# Shaping a nanobody against a mannose-6-phosphate isomerase-like protein

Our target is a mannose-6-phosphate isomerase-like protein of the cupin superfamily, from Actinomycetota: MNQNVVSDSADVYPAKFVSKPWGREMIFAEIDDLYVGKVLYVNAGESLSLQLHNEKTETICVVAGRGRLEFGSDPDALEGAAFGPGDVVHLPAGVLHRLSAEENLVVAEVSTAFSGWRDDVVRVDDRYGRSGTTAP

Here is our starting nanobody, numbered sequentially along the chain, as is the target: QVQLQESGGGLVQAGGSLRLSCAASGTTLSLYLNGWYRQAPGKEREFVATIAPRGITNYADSVKGRFTISRDNAKNTVYLQMNSLKPEDTAVYYCAVWDTYSGTKRYWGQGTQVTVSS

Structure prediction before any mutation:
Amino acid sequence: MNQNVVSDSADVYPAKFVSKPWGREMIFAEIDDLYVGKVLYVNAGESLSLQLHNEKTETICVVAGRGRLEFGSDPDALEGAAFGPGDVVHLPAGVLHRLSAEENLVVAEVSTAFSGWRDDVVRVDDRYGRSGTTAP
Amino acid sequence: QVQLQESGGGLVQAGGSLRLSCAASGTTLSLYLNGWYRQAPGKEREFVATIAPRGITNYADSVKGRFTISRDNAKNTVYLQMNSLKPEDTAVYYCAVWDTYSGTKRYWGQGTQVTVSS
């Protein structure tokens, strides 16, 4: 890992982008032991994995586009909701969730930056071959 | 060849306790989401509890505070401790693992009967 998107001194830095099979994410904050801030760019027709976190809690908000959010405790009986601009969801640790884009979707995310947050994903289903892993 | 074998079911009076076990082979439970479901006569199979690889658990509202899911990684076995049992808990209990390396399926055990008499 080269450098955080947020430094110890006030300065202006380019955003860090991470490629994903469904699109890309822009990391704009990584403050150890406090918070992570990201923007997710999800290409139309793509979907994130069905996943939960052991310890991470997160809140996500749609900035642009349209999608669906599936969530719940029972992998066989997820709730689903349309997820569009201005919609917000808080996802506690242990809650299964899957975000899918109907249109190109832009989502803001904040989450907890506890020790080990980078590997805290349990994928239950993934169309991109990452099931059972923590791979980005 | 994922195989799950439940045990520990039986007849118990209301207010009693039982501990179910699910021994696994052909998979490593600690790598995947594990769970317990139950099916009462004439009803659909319903969620009871899950445990994630690093130990976070979830429970159906109807069992919170009474049931505890746990796992012994050395024995490759997941447990369901059932306390304060009610007649409504009568069902066949199934364990499950979401072993996505072996496929895209969740795997089920054969089930163990729990009967709670009033």

Every structure and binding outcome we discuss comes from prediction, not measurement.

## 1. Gly55Pro

Should we make Gly55Pro in the binder's CDR2, recognition of the target is predicted to deteriorate. The glycine only brushes target Asn54, yet with proline the nanobody can no longer be placed reliably. Perhaps the loop needs a backbone shape that proline's ring forbids. The starting design remains our template, the best design so far.

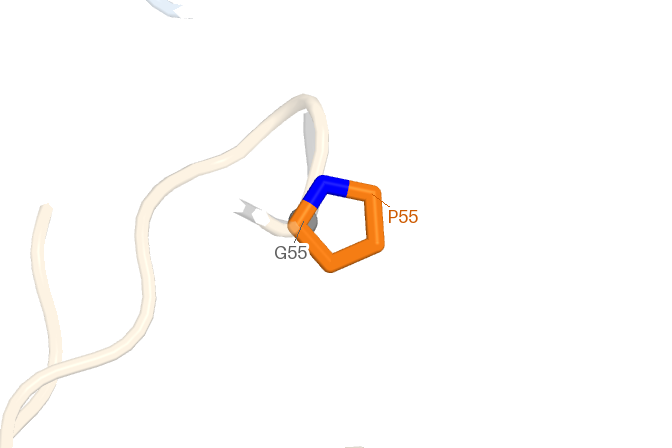
Gly55Pro, with no target residue near enough to draw; close-ups show old side chains in gray, new ones in orange and target residues in blue. Each close-up shows one of several predicted models, with close polar atoms joined by dashes; the text counts only contacts that most of the models share.

## 2. Asn58Gln

Should we adopt Asn58Gln, also in CDR2, the target is expected to be held more tightly. The asparagine rests against target Ser73 and hydrogen-bonds to the backbone of target Gly94. Glutamine lies against both and moves its hydrogen bond to Ser73. One extra methylene apparently gives the amide a better reach. We carry Gln58 forward.

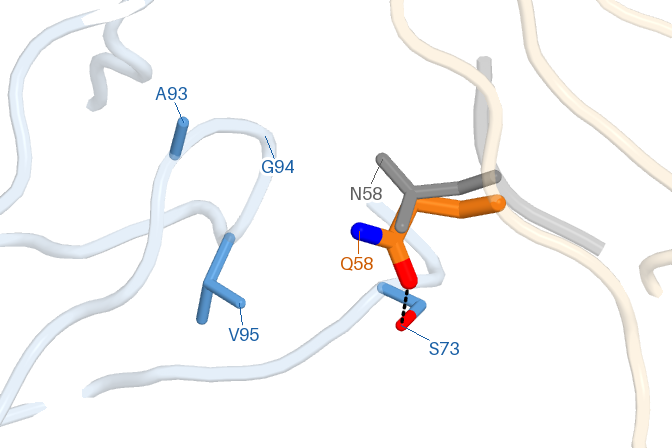
Asn58Gln beside target Ser73, Ala93, Gly94 and Val95.

## 3. Tyr32Phe

The model suggests that Tyr32Phe, in CDR1, leaves affinity about where it was. Tyrosine grazes target Gly132, and phenylalanine settles against it more fully. So the hydroxyl seems dispensable here, although removing it buys us nothing. The template keeps its tyrosine.

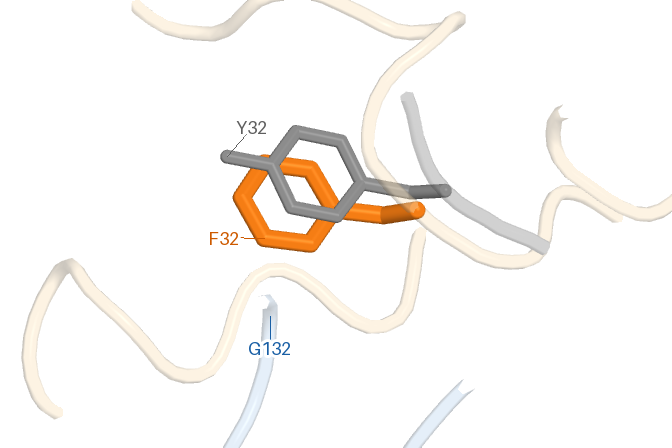
Tyr32Phe beside target Gly132.

## 4. Tyr32Leu+Arg54Asn+Ile56Val+Arg106Leu

Now we examine Tyr32Leu+Arg54Asn+Ile56Val+Arg106Leu, spanning all three CDRs, and the result is a large loss in predicted binding. There is no trustworthy pose, so consider what the old residues do. Binder Tyr32 skims target Gly132, and binder Arg54 bonds through its backbone to target Asn54. Binder Ile56 covers target Asn54, Ala93 and Gly94, while binder Arg106 forms a salt bridge with target Asp76, which leucine cannot do. We cannot single out a culprit, and we keep none of the four.

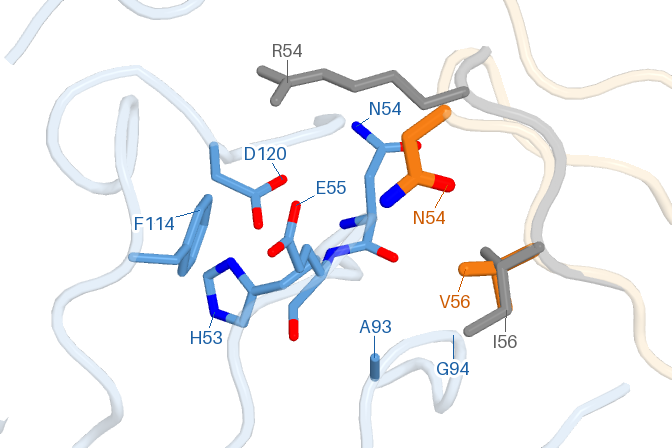
Arg54Asn and Ile56Val laid onto the template's pose, near target Asn54, Ala93, Gly94 and Asp120.

## 5. Thr100Asp

In our computational screen, Thr100Asp in CDR3 is predicted to leave binding roughly unchanged. Threonine leans on target Ser131 and hydrogen-bonds to the backbone of target Gly132. Aspartate bonds to Ser131 instead, but brings its negative charge close to target Asp125. Elsewhere, binder Arg54 gains a salt bridge with target Glu55. The gains and costs may simply cancel, and the template stands.

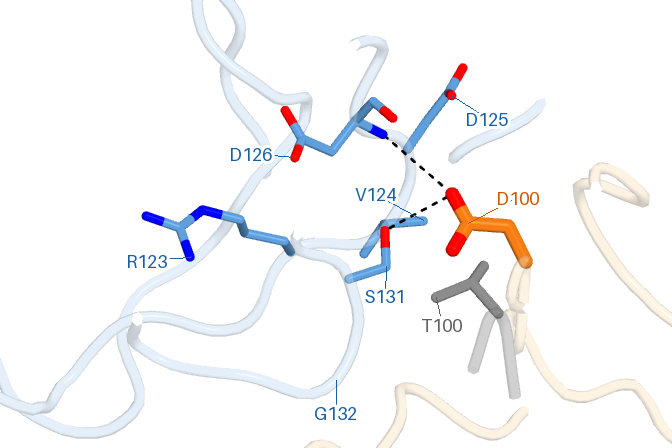
Thr100Asp among target Asp125, Asp126, Ser131 and Gly132.

## 6. Ser102Glu

Next, variant Ser102Glu, assessed against the target: essentially no change in predicted affinity. Neither side chain makes a lasting contact from this CDR3 position, which probably explains the tolerance. The salt bridge between binder Arg54 and target Glu55 appears again, without evident benefit. We stay with the template.

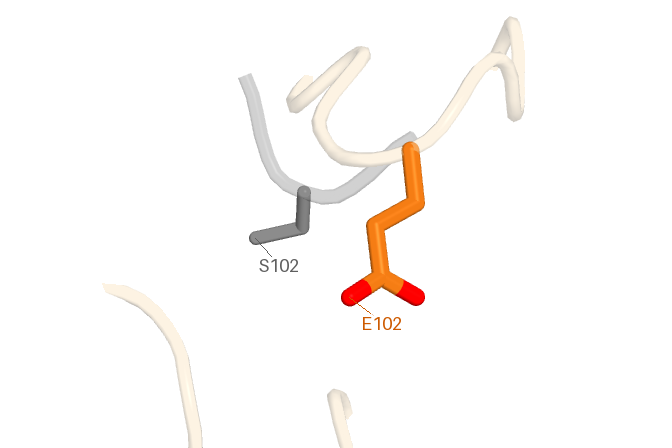
Ser102Glu, with the old binder laid onto the new pose and no target residue near enough to draw.

## 7. Thr50Trp

Should we make Thr50Trp in CDR2, modelled recognition of the target will deteriorate. Locally, that is surprising. Threonine hardly reaches target Ser73, whereas tryptophan hydrogen-bonds to that residue's backbone and presses against target Leu52, Pro75 and Gly94.

But consider the framework. Binder Tyr37 gives up its hydrogen bond and packing with target Asp74 and bonds to target Asp76 instead, while binder Phe47 leaves Ser73. In this setting, accommodating the big ring may cost more than it returns. The template is unchanged.

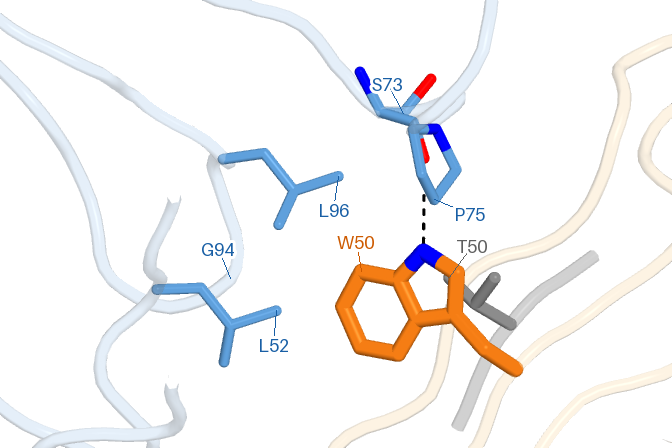
Thr50Trp with target Leu52, Ser73, Pro75, Gly94 and Leu96.

## 8. Arg54His

Should we adopt Arg54His in CDR2, the target is predicted to be held more weakly. Histidine still lies against target Asn54, but the hydrogen bond from the binder's backbone to that residue disappears. Meanwhile, target Leu52 trades its contact with binder Leu33 for one with binder Ala52. The missing bond is a plausible cause, and we set histidine aside.

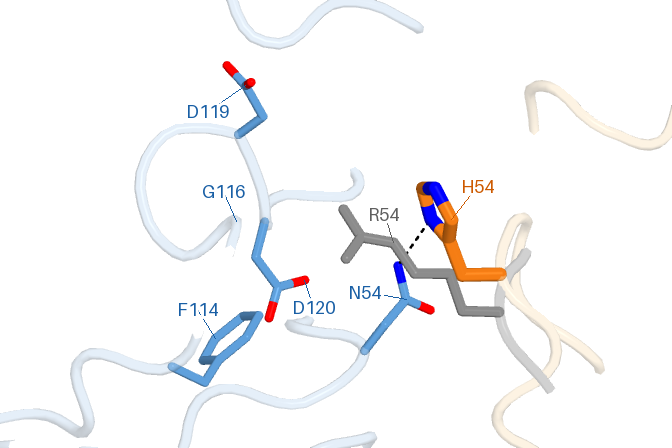
Binder mutation Arg54His near target Asn54, Phe114, Asp119 and Asp120.

## 9. Arg54Lys

The model suggests that Arg54Lys leaves affinity much as it was. Like arginine, lysine keeps both the packing and the backbone hydrogen bond with target Asn54. That fits the idea that the bond matters, although lysine also preserves the positive charge, so this comparison cannot separate the two. The template retains arginine.

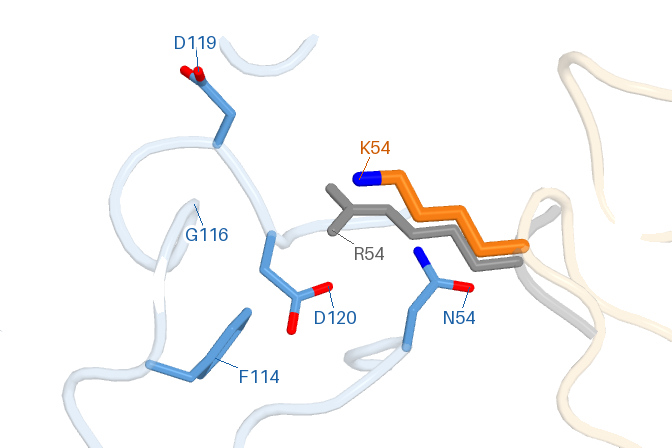
Binder mutation Arg54Lys near target Asn54, Phe114, Asp119 and Asp120.

## 10. Arg54Asn+Gln58Tyr+Trp98Arg+Tyr101His

We examine Arg54Asn+Gln58Tyr+Trp98Arg+Tyr101His, and predicted binding falls far below the template's. No dependable complex emerges. In CDR2, we have replaced residues that hydrogen-bond to target Asn54 and Ser73. In CDR3, Tyr101 has no regular partner, but Trp98 sits against target Pro75 and Val124, a nonpolar surface that should suit arginine poorly. That makes Trp98Arg a suspect, though nothing isolates it. None of these mutations enters the template here.

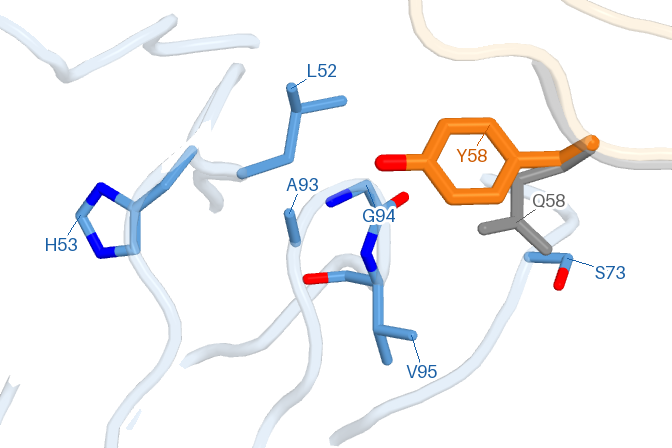
Gln58Tyr laid onto the template's pose, near target Leu52, Ser73, Ala93 and Gly94.

## 11. Thr50Trp+Arg54Gly+Tyr101His+Ser102Glu

In our screen, Thr50Trp+Arg54Gly+Tyr101His+Ser102Glu is predicted to strengthen binding. Binder Trp50 again replaces a marginal contact with packing against target Leu52, Pro75 and Gly94 and a bond to the backbone of target Ser73. This time, however, the framework's Tyr37 and Phe47 keep their contacts.

Binder Gly54 scarcely meets target Asn54, but binder Ile56 takes over the backbone hydrogen bond. In CDR3, His101 now just reaches target Ser131, and Glu102 has no stable partner. We also lose some packing: binder Leu33 with target Leu52, binder Gln58 with target Gly94, and binder Thr100 with target Ser131.

Why does tryptophan fare differently in company? Glycine may let CDR2 relax around it, but we cannot credit any one mutation. All four go into the new template.

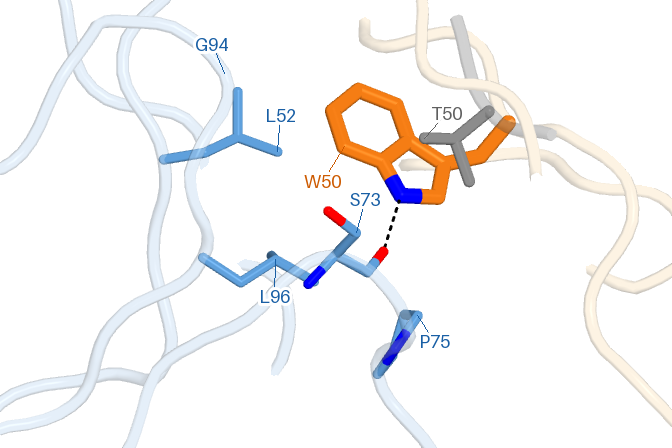
Thr50Trp within the combined variant, beside target Leu52, Ser73, Pro75, Gly94 and Leu96.

## 12. Thr100Asp

Variant Thr100Asp, assessed on this new template: a gain in predicted affinity. Threonine here hydrogen-bonds to target Ser131. Aspartate keeps that bond and adds one to the backbone of target Asp126, while binder Tyr32 gains contact with Ser131.

The like charge of target Asp125 is still close. But the bond to Asp126 is absent in variant 5, and it may be what tips the balance now. We carry Asp100 forward.

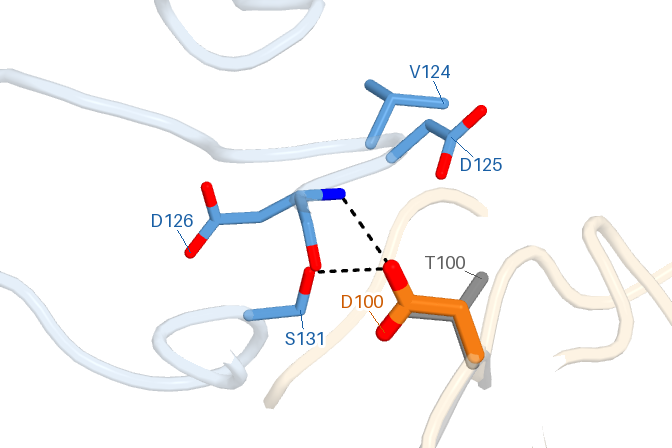
Thr100Asp with target Val124, Asp125, Asp126 and Ser131.

## 13. Tyr32Asn

Should we make Tyr32Asn in CDR1, recognition is predicted to deteriorate sharply. Tyrosine now lies across target Ser131 and Gly132, whereas asparagine only skims Gly132. Other contacts shift too. Binder Ala52 leaves target Val122, binder Tyr37 loses packing with target Asp74 while gaining a bond to target Asp76, and the backbone bond to target Asn54 passes from binder Ile56 to Gly54.

Recall that phenylalanine is tolerated on the earlier template. Together, these results suggest that this stretch of target favors a broad, flat ring. We keep Tyr32.

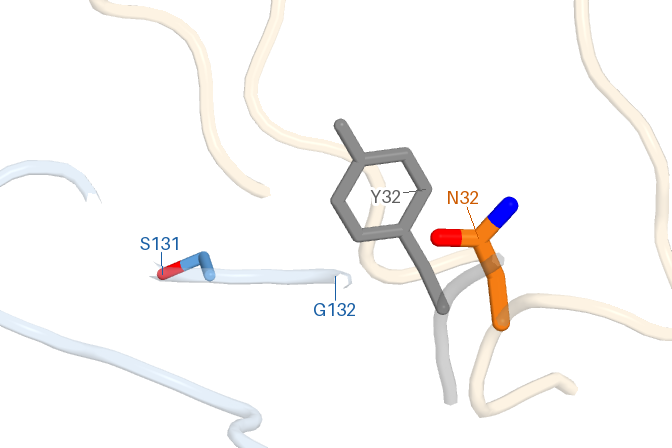
Tyr32Asn beside target Ser131 and Gly132.

## 14. Leu33Thr

Should we adopt Leu33Thr, next door in CDR1, the target is expected to be held far more weakly. Leucine makes a hydrophobic contact with target Val124. Threonine is shorter and more polar, so it may fail to fill that space, but with the variant's placement uncertain, this is only an inference. Leu33 stays.

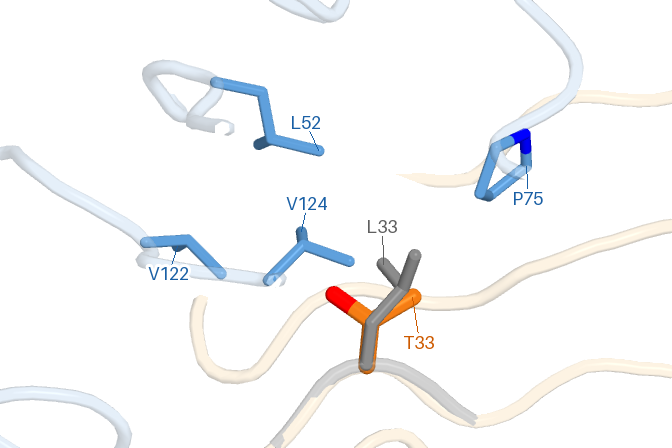
Leu33Thr laid onto the template's pose, near target Leu52, Pro75, Val122 and Val124.

## 15. Lys105Asp

The model suggests that Lys105Asp, in CDR3, leaves affinity far lower than before. Lysine makes only glancing contact with target Val124 and Asp125, and the variant has no reliable pose, so contacts alone do not explain the drop. Reversing the charge near Asp125, which already faces binder Asp100, may create too much repulsion. We keep the lysine.

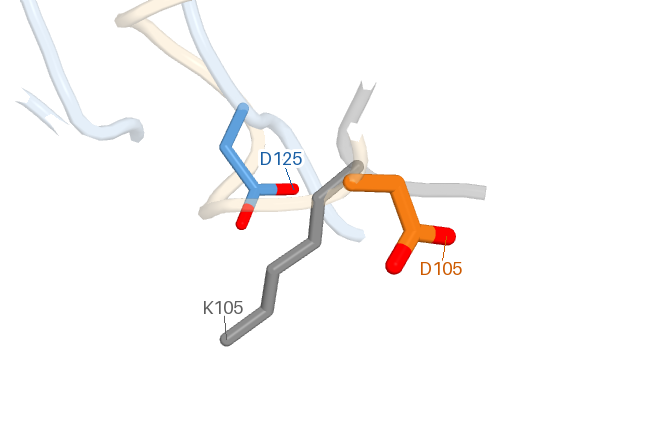
Lys105Asp laid onto the template's pose, near target Asp125.

## What this target wants from a binder

Our best design is variant 12, which carries Thr50Trp+Arg54Gly+Asn58Gln+Thr100Asp+Tyr101His+Ser102Glu. Its predicted binding is far better than the starting design's, and its interface is modelled with confidence.

Here is its sequence: QVQLQESGGGLVQAGGSLRLSCAASGTTLSLYLNGWYRQAPGKEREFVAWIAPGGITQYADSVKGRFTISRDNAKNTVYLQMNSLKPEDTAVYYCAVWDDHEGTKRYWGQGTQVTVSS

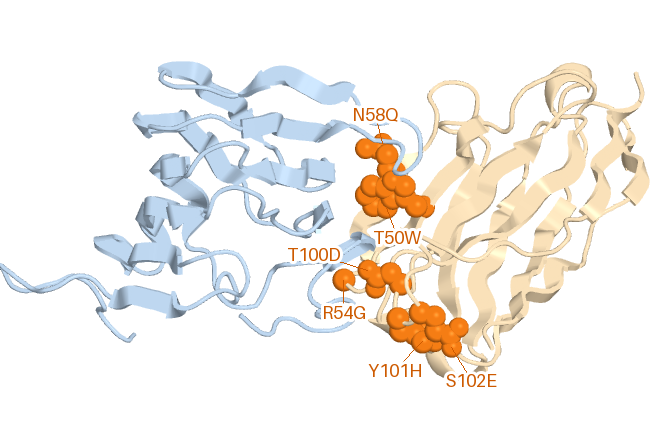
The whole final complex, with the target pale blue, the binder pale orange and side chains that differ from the start as orange spheres.

So what do we take away? The predictions favor a hydrophobic center. Binder Leu33, Trp50 and Trp98 together cover target Leu52, Pro75 and Val124, while binder Ala52 and Pro53 meet target Val122. They also favor an aromatic ring at binder position 32, against target Ser131 and Gly132. Trp50 comes with a condition: we see it in an improved design only alongside other mutations, with binder Tyr37 and Phe47 both still engaging target Asp74.

Around that center, the preferred design offers polar partners. Its Gln58 meets target Ser73, its CDR2 backbone bonds to target Asn54, and its Arg106 pairs with target Asp76, though that salt bridge is never tested alone. Aspartate at binder position 100 is favored in the setting where it reaches the backbone of target Asp126.

The predictions discourage proline at binder position 55, histidine at 54, small polar residues at 32 or 33, and aspartate in place of Lys105. And they suggest that a mutation that looks neutral or harmful alone can deserve a second try once its surroundings change.